The target was the FKBP-type PPIase domain of trigger factor from Granulibacter bethesdensis.

Target sequence: GDFLTVDFVGKTDGVAFQGGTGTDMDVEIAGTGFIPGFSEQMEGLSVGETRVIDVTFPEEYGVPELAGKPAQFEITAKALKKAVAP

Starting antibody Fv, numbered sequentially along each chain: VH: QVQLQQSGPRLVRPSQTLSLTCAISGDSIEGDFTWDSWIRQSPSRGLEWLGRTLYGPKPRNDYAVSVKSRITVNPDTSRNQFTLQLNSVTPEDTALYYCARTVLNVLETHFALAYWGQGTLVTVSS VL: QSALTQPASVSGSPGQSITISCTGTSSGIKKLHYLSWYQQHPDKAPKVLLYEAGKRASGVSSRFSGSKSGNTASLTISGLQAEDQADYHCSSVLTTHVLVFGGGTKLTVL

Structure prediction before any mutation:
Amino acid sequence: GDFLTVDFVGKTDGVAFQGGTGTDMDVEIAGTGFIPGFSEQMEGLSVGETRVIDVTFPEEYGVPELAGKPAQFEITAKALKKAVAP
Amino acid sequence: QVQLQQSGPRLVRPSQTLSLTCAISGDSIEGDFTWDSWIRQSPSRGLEWLGRTLYGPKPRNDYAVSVKSRITVNPDTSRNQFTLQLNSVTPEDTALYYCARTVLNVLETHFALAYWGQGTLVTVSS
Amino acid sequence: QSALTQPASVSGSPGQSITISCTGTSSGIKKLHYLSWYQQHPDKAPKVLLYEAGKRASGVSSRFSGSKSGNTASLTISGLQAEDQADYHCSSVLTTHVLVFGGGTKLTVL
């Protein structure tokens, strides 16, 4: 239920790719709607920490050049936000 | 705020080419991971996705099988627009035409059409 | 015939909950991949409500929820209000390159 605000840099074969970099993204820890394995790997990441995670883009993915390919994301945690009661 | 504004004719004669334009404001057609689609709607067929274009280093067009032989969707980066051309129209092509945009975040998995134009009713008749 | 089947109409009273189904009907749609739901009021463009079968788009009320089991997805509207009277459309992918829509469902609020 908690959210982590992150910056990220995506790389394929060690090289950053166009569209793979972002800032100030809010990610629900272990949430849904992300590429497989991404949000689960945000567990335990501390504010100020950078983590490199391994993912594989799904075969059915909206960017054909990335579909089915392995990638690494360098994730930097900037803030932790607790779940907000309705 | 992203907005899509449509333009084009409301009446087209059979056998002619239907041409529509969708102008994008508040975002660039050259943006990363964006798909721009055309959809039409009629009482008999409901919503029907026609095709889309992806601008980027490896541009791509995808078209519905039902119209694949007659359709072209093209970006116009100099005008921040994309177009629909549907050749050899018949009265069966009479419909309300929409443009729509999907904007993907690299980390997300969806094909949702988040932004829609206002719609253009096109009648095909003699 | 659409590859996604929806009931033609449903109705409910204010304050009640209703459910609209969307079922894959062809071998090309064996699972409802990337399923989205759209609301369309008369003379308006569709507006996305849900994607990934149940994730709400920005600004969409928590009264709208979705679920998916096998080749059937459901949109549930709780606490039905007069402004919910509209057409509702589901969409999914036939392939990563081809999107399809259901036939649409007219919701009447009585």

All structures and binding outcomes here were predicted by computation, and none was measured.

The starting design served as the first reference, and the first variant introduced VH F33L, T109R and F111P. VH F33 had rested on target G19, V63 and L66, and VH F111 on target G62. VH T109 had touched target I35 and shared a backbone hydrogen bond with target G33. Computationally, the variant bound less favorably than the reference and was discarded. It could not be placed reliably on the target, so no contacts were available to explain the loss.

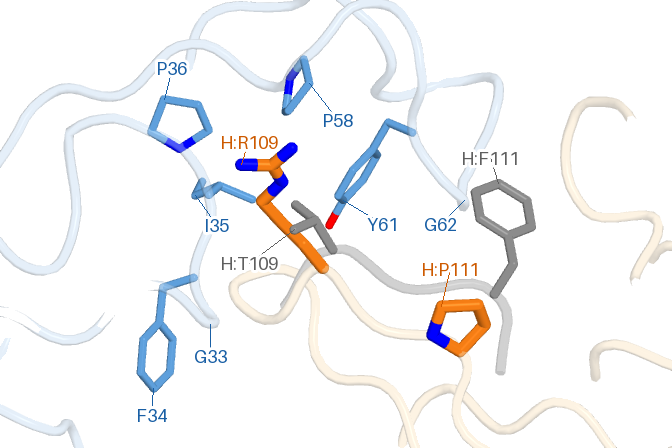
VH T109R and F111P are shown near target G33, I35 and G62, with old side chains in gray, new ones in orange and target residues in blue. In every panel, a dashed line is a polar contact in that particular model; only those that persist from model to model count as bonds in the text.

The next variant combined VH D32S and E108R with VL H33D. VH D32 had hydrogen-bonded to target Q18, VH E108 had leaned on target F34, and VL H33 had hydrogen-bonded to target E60. With these changes, the binder was predicted to hold the target less firmly, and the reference stood. Its position was uncertain. An aspartate near target E60 might have been repelled, but that effect was not tested alone.

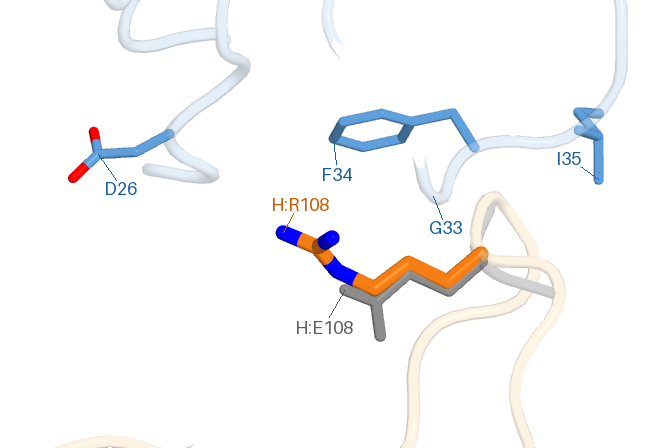
VH E108R is shown with target D26, G33, F34 and I35.

VH L104N and L107M were then tried with VL Y34F. VH L104 had touched target G62, while the VL Y34 side chain had hydrogen-bonded to the backbone of target E60. VH L107, in CDR-H3, had sat in a hydrophobic pocket formed by target F8, M25, I35, F38 and F73. In a word, the prediction was worse, and the changes were dropped. No dependable binding geometry emerged. Possibly flexible methionine fitted the pocket less well than branched leucine, although either accompanying change could have contributed.

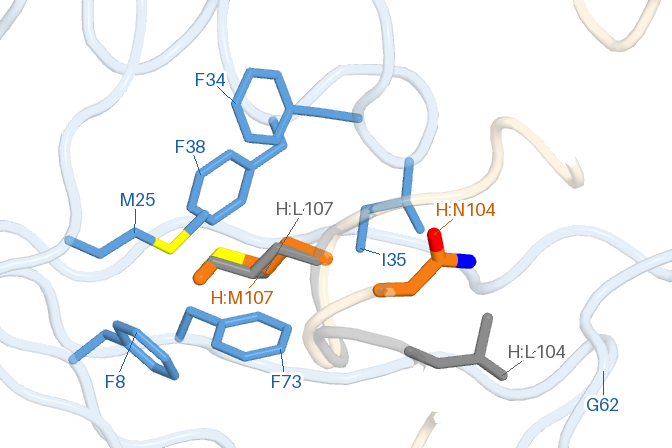
VH L107M and L104N are shown with target F8, M25, I35, F38, G62 and F73.

Another variant carried VH G56F and P57N, both in CDR-H2, and VL V93R. Of the original residues, only VH P57 had made a steady contact, with target Q18. In the model, this binder bound more favorably, and it became the reference. VH F56 now lay against target Q18, V63 and E65, whereas neither VH N57 nor VL R93 engaged the target consistently. The new ring was the likeliest source of the gain, since it covered surface that glycine could not reach, but its effect was not isolated.

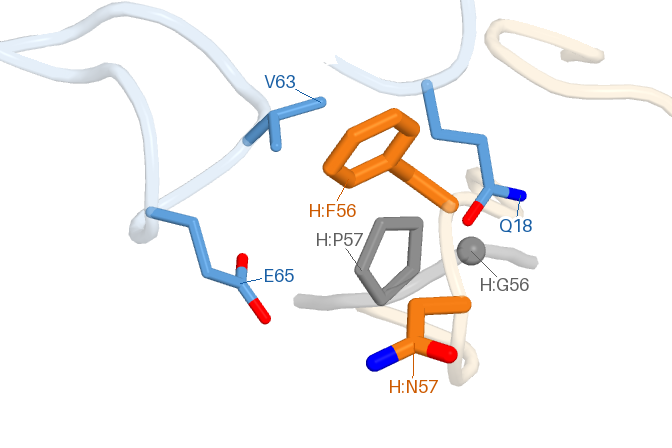
VH G56F and P57N are shown near target Q18, V63 and E65, with the old binder superimposed on the new pose.

VH V106L and L107M came next, together with VL T96K. VH V106 had nestled among target F8, F17, G20, F57 and F73, its backbone hydrogen-bonded to target Y61. VH L107 had filled the adjoining part of the pocket, and VL T96 had touched target E60. The predicted hold was far weaker, and the variant was rejected. No reliable pose was found. Reshaping two neighboring pocket residues at once may have spoiled their fit, even though both remained hydrophobic.

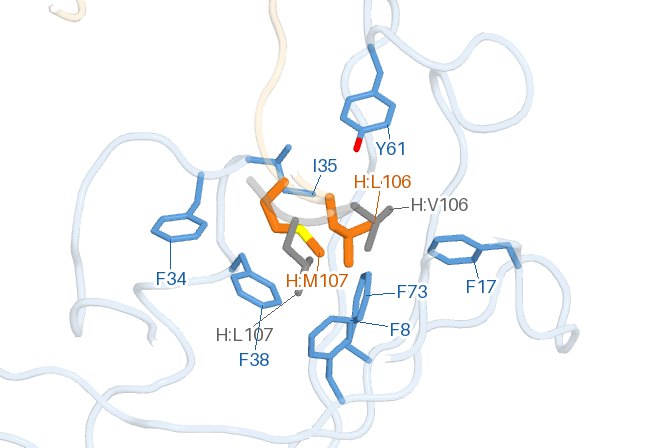
VH V106L and L107M are shown among target F8, F17, I35, F38, Y61 and F73.

The following variant joined VH V106P to VL K55R and T96S. VH V106 had occupied the aromatic pocket, VL K55 had formed a salt bridge with target E28, and VL T96 had met target E60. The computed verdict was worse, leaving the reference in place. VH P106 kept the hydrogen bond to target Y61 but lost contact with target F57. VL R55 lacked the salt bridge, while VL S96 still reached target E60. Either loss could have mattered.

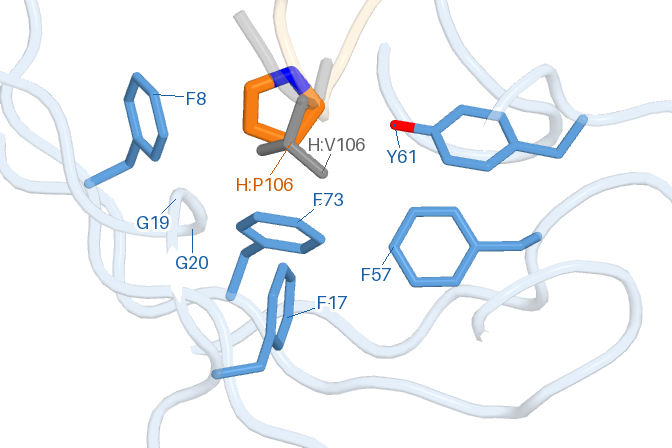
VH V106P is shown with target F8, F17, F57, Y61 and F73.

VH D32Y and H110S were combined with VL T96H. VH D32 had hydrogen-bonded to target Q18, VH H110 had grazed target G33, and VL T96 had rested on target E60. Modelled binding compared unfavorably with the reference, so none was kept. VH Y32 lay on target G19, V63 and L66, VH S110 made no lasting contact, and VL H96 stayed on target E60. The tyrosine probably made a poor trade, as the bond to target Q18 disappeared and VH F56 lost its contact with target V63.

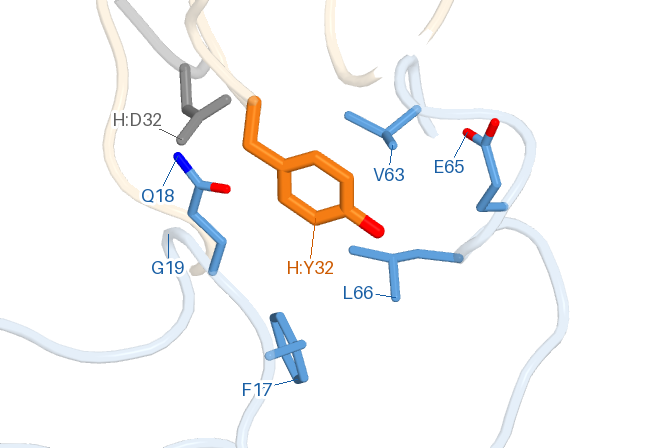
VH D32Y is shown with target Q18, G19, V63 and L66.

VH V106P and VL K55R were tried again, now with VL H97R. The valine had sat in the pocket, the lysine had paired with target E28, and the histidine had hydrogen-bonded to the backbone of target E60. This binder was expected to grip less firmly and was set aside. VH P106 missed target F17 and F57, VL R55 had no steady partner, and VL R97 lay against target P64. Both proline variants thus lost pocket contacts, but both also lost the salt bridge, so the effects could not be separated.

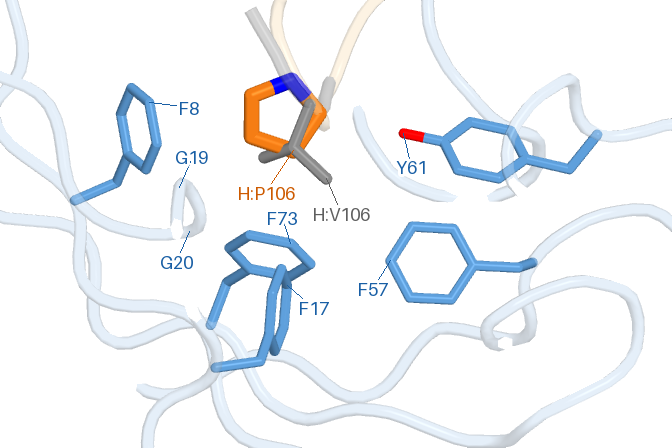
VH V106P is shown among target F8, F17, G20, F57, Y61 and F73.

The next changes were VH R60M, N105V and T109V. VH R60 had touched target P64 and formed a salt bridge with target E65, and VH N105 had met target F8. The VH T109 side chain had hydrogen-bonded to the backbone of target G33 and F34. The prediction came out worse, and the reference was retained. VH M60 touched target E65 without pairing with its charge, VH V105 only brushed target M25 and Y61, and VH V109 kept its packing and backbone bond but had no hydroxyl to offer. Nonpolar contact apparently did not make up for the lost polar interactions.

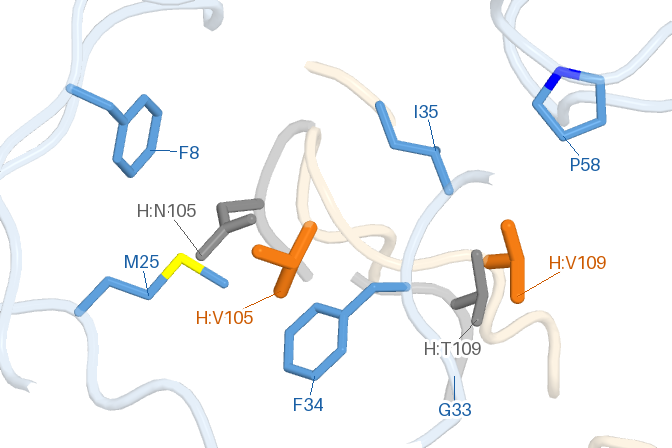
VH T109V and N105V are shown with target F8, M25, G33, F34 and I35.

VH R60I and V106L were then paired with VL Y34L. VH R60 had bridged to target E65, VH V106 had lodged among the target's phenylalanines, and VL Y34 had skimmed target G33. Computationally, the variant bound less well and was not carried forward. VH L106 reached the same residues as valine, VL L34 had no steady contact, and VH I60 retained only target P64. The missing salt bridge was a plausible cause, consistent with the preceding variant.

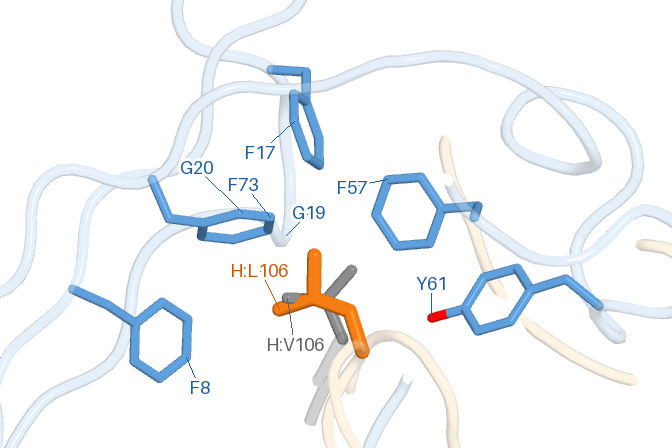
VH V106L is shown with target F8, F17, G20, F57, Y61 and F73.

Another variant brought together VH L54Y, VH H110G and VL H97R. VH L54 had touched target G62, VH H110 had lightly met target G33, and VL H97 had bonded to the backbone of target E60. With these changes, the binder was predicted to hold the target more firmly, and it became the reference. VH Y54 lay against target E65 and hydrogen-bonded to it, VH G110 remained marginal, and VL R97 rested on target P64. VH F56 also gained contact with target L66. The tyrosine hydroxyl, a good donor for a carboxylate, offered a likely explanation, though the other changes may have shared in the gain.

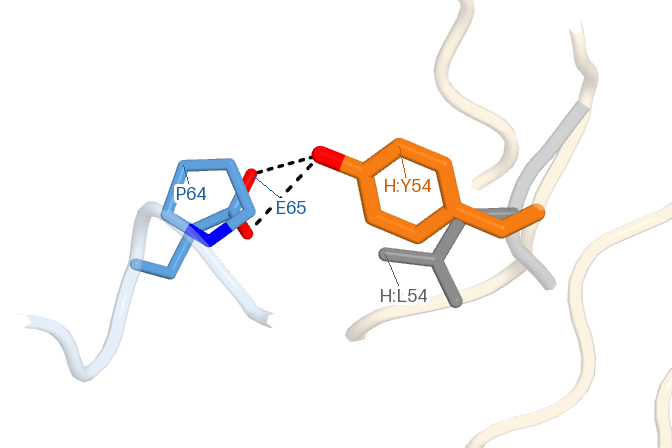
VH L54Y is shown beside target P64 and E65, with the old binder superimposed on the new pose.

VH E108R was next combined with VL K31R and T96S. VH E108 had leaned on target F34, VL K31 had lacked a steady partner, and VL T96 had touched target E60 and P64. In a word, the prediction was better, and all three changes entered the reference. VH R108 lay along target G33 and F34 and hydrogen-bonded to the backbone of target T32, while the changed VL positions behaved as before. Arginine's reach and ability to donate hydrogen bonds may have suited this loop. However, VH E108R and VL T96S had each appeared in a rejected variant, so neither ensured a gain.

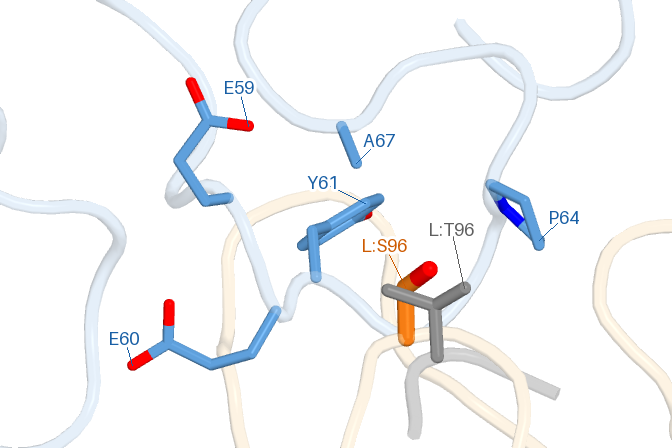
VL T96S is shown with target E59, E60, Y61 and P64.

VH F33H, F56Y and N57S followed. VH F33 had covered target G19, V63 and L66, and VH F56 had covered target Q18, V63, E65 and L66. The VH N57 backbone had bonded to target Q18. Computed binding was less favorable, and the reference stood. VH S57 preserved the backbone bond, but both new rings lost target L66. This suggested that the hydrophobic patch preferred phenylalanine to more polar rings.

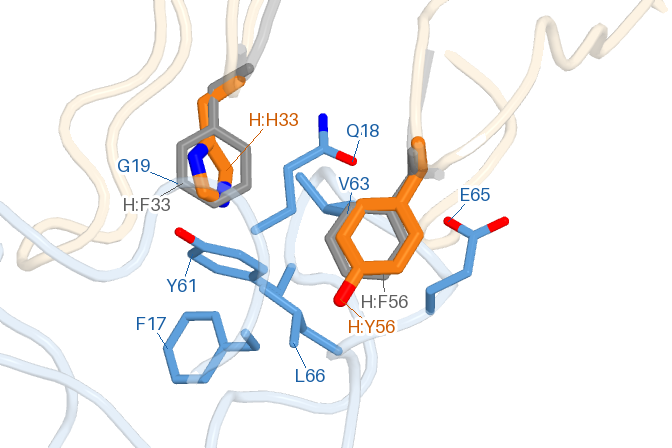
VH F33H and F56Y are shown with target Q18, G19, V63, E65 and L66.

The next variant carried VH V106L and R108Y with VL S96Y. In the reference, VH V106 had touched target F8 and F17, VH R108 had bonded to target T32, and VL S96 had met target E60 and P64. The modelled grip was much weaker, and the variant was discarded. VH L106 additionally reached target G20, F57 and F73. Both tyrosines kept the earlier packing, but the bond to target T32 was lost. These contacts did not readily explain so large a decline.

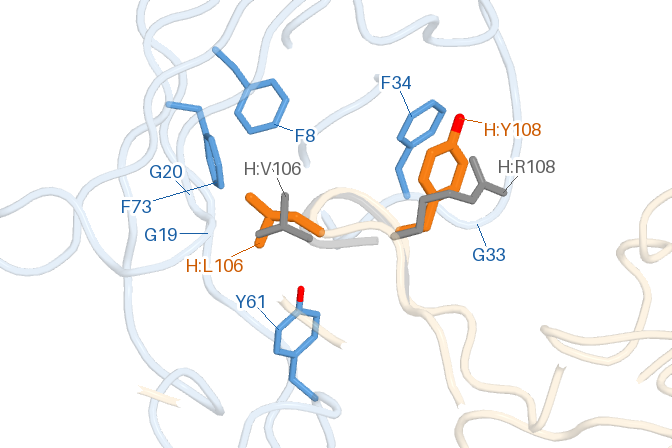
VH V106L and R108Y are shown with target F8, G20, G33, F34, Y61 and F73.

VH F33S and R60S were tested with VL K55R. VH F33 had lain on target G19, V63 and L66, and VH R60 had paired with target E65, while VL K55 by then had no steady contact. The predicted result was far worse, and the reference was unchanged. The serines scarcely reached target G19 and E65, VL R55 stayed unengaged, and VH V106 lost target F8 and F17. Shortening two large side chains probably removed both direct contacts and support for CDR-H3 in the pocket.

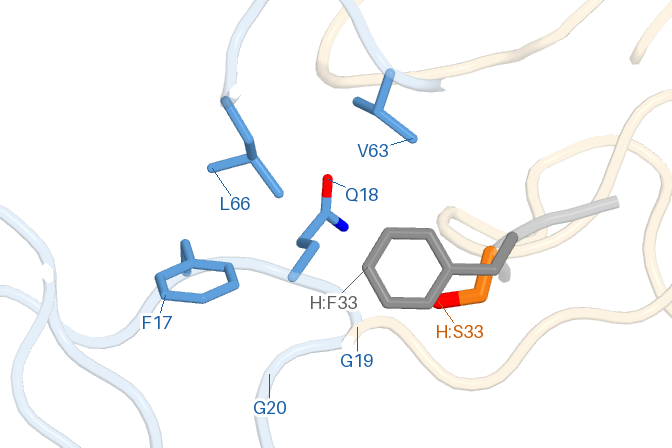
VH F33S is shown with target F17, G19, V63 and L66.

VH F33W and V106W were combined with VL R97Y. VH F33 had covered target G19, V63 and L66, VH V106 had met target F8 and F17, and VL R97 had touched target P64. Computationally, this binder bound far less favorably and was rejected. VL Y97 stayed on target P64, and VH W33 gained a hydrogen bond to the backbone of target G19 but left target V63 and L66. VH W106 kept only its backbone bond to target Y61, and neighboring VH L107 lost target F8. Tryptophan was probably too bulky to settle into the pocket.

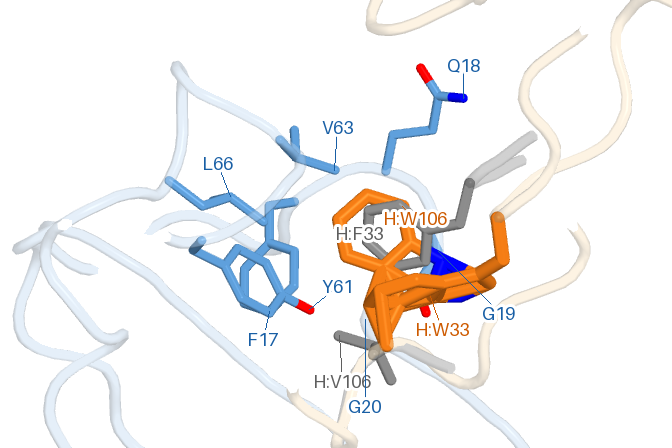
VH V106W and F33W are shown with target F17, G19, Y61, V63 and L66.

The best design overall carried VH L54Y, G56F, P57N, E108R and H110G, together with VL K31R, V93R, T96S and H97R. Its predicted binding was far better than that of the starting design.

Final sequence: VH: QVQLQQSGPRLVRPSQTLSLTCAISGDSIEGDFTWDSWIRQSPSRGLEWLGRTYYFNKPRNDYAVSVKSRITVNPDTSRNQFTLQLNSVTPEDTALYYCARTVLNVLRTGFALAYWGQGTLVTVSS VL: QSALTQPASVSGSPGQSITISCTGTSSGIKRLHYLSWYQQHPDKAPKVLLYEAGKRASGVSSRFSGSKSGNTASLTISGLQAEDQADYHCSSRLTSRVLVFGGGTKLTVL

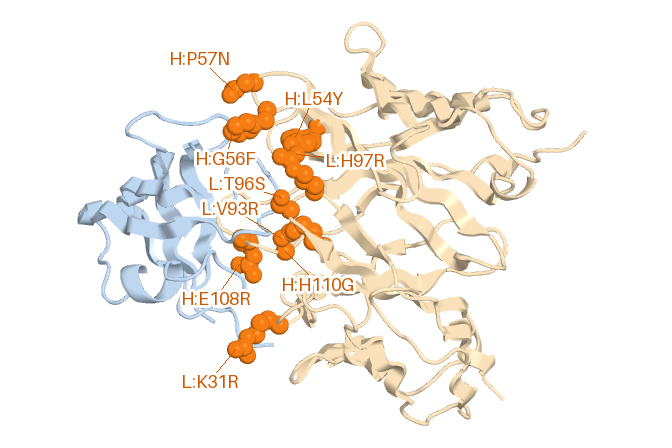
The whole final complex is shown with the target in pale blue, the binder in pale orange and the side chains that differ from the start as orange spheres.

Taken together, the predictions favored a binder that placed branched aliphatic side chains, VH V106 and L107, in the target's aromatic pocket, with backbone hydrogen bonds to target Y61 and I35. Beside them, they favored hydrogen-bond donors, VH R108 and T109, along the backbone of target T32 and G33. Outside the pocket, the preferred design covered target V63 and L66 with the nonpolar rings of VH F33 and F56. It met target Q18 with the carboxylate of VH D32, and target E65 with the hydroxyl of VH Y54 and the positive charge of VH R60. VL Y34, R93, S96 and R97 lined the target loop from E60 to P64.

Because changes always came in groups, preferences at single positions remained inferences. Within that limit, the predictions argued against replacing VH V106 or L107, even with other hydrophobic residues, against making VH F33 smaller, larger or more polar, and against removing the charge of VH R60. They favored leaving the pocket residues intact and adding well-matched contacts around the rim.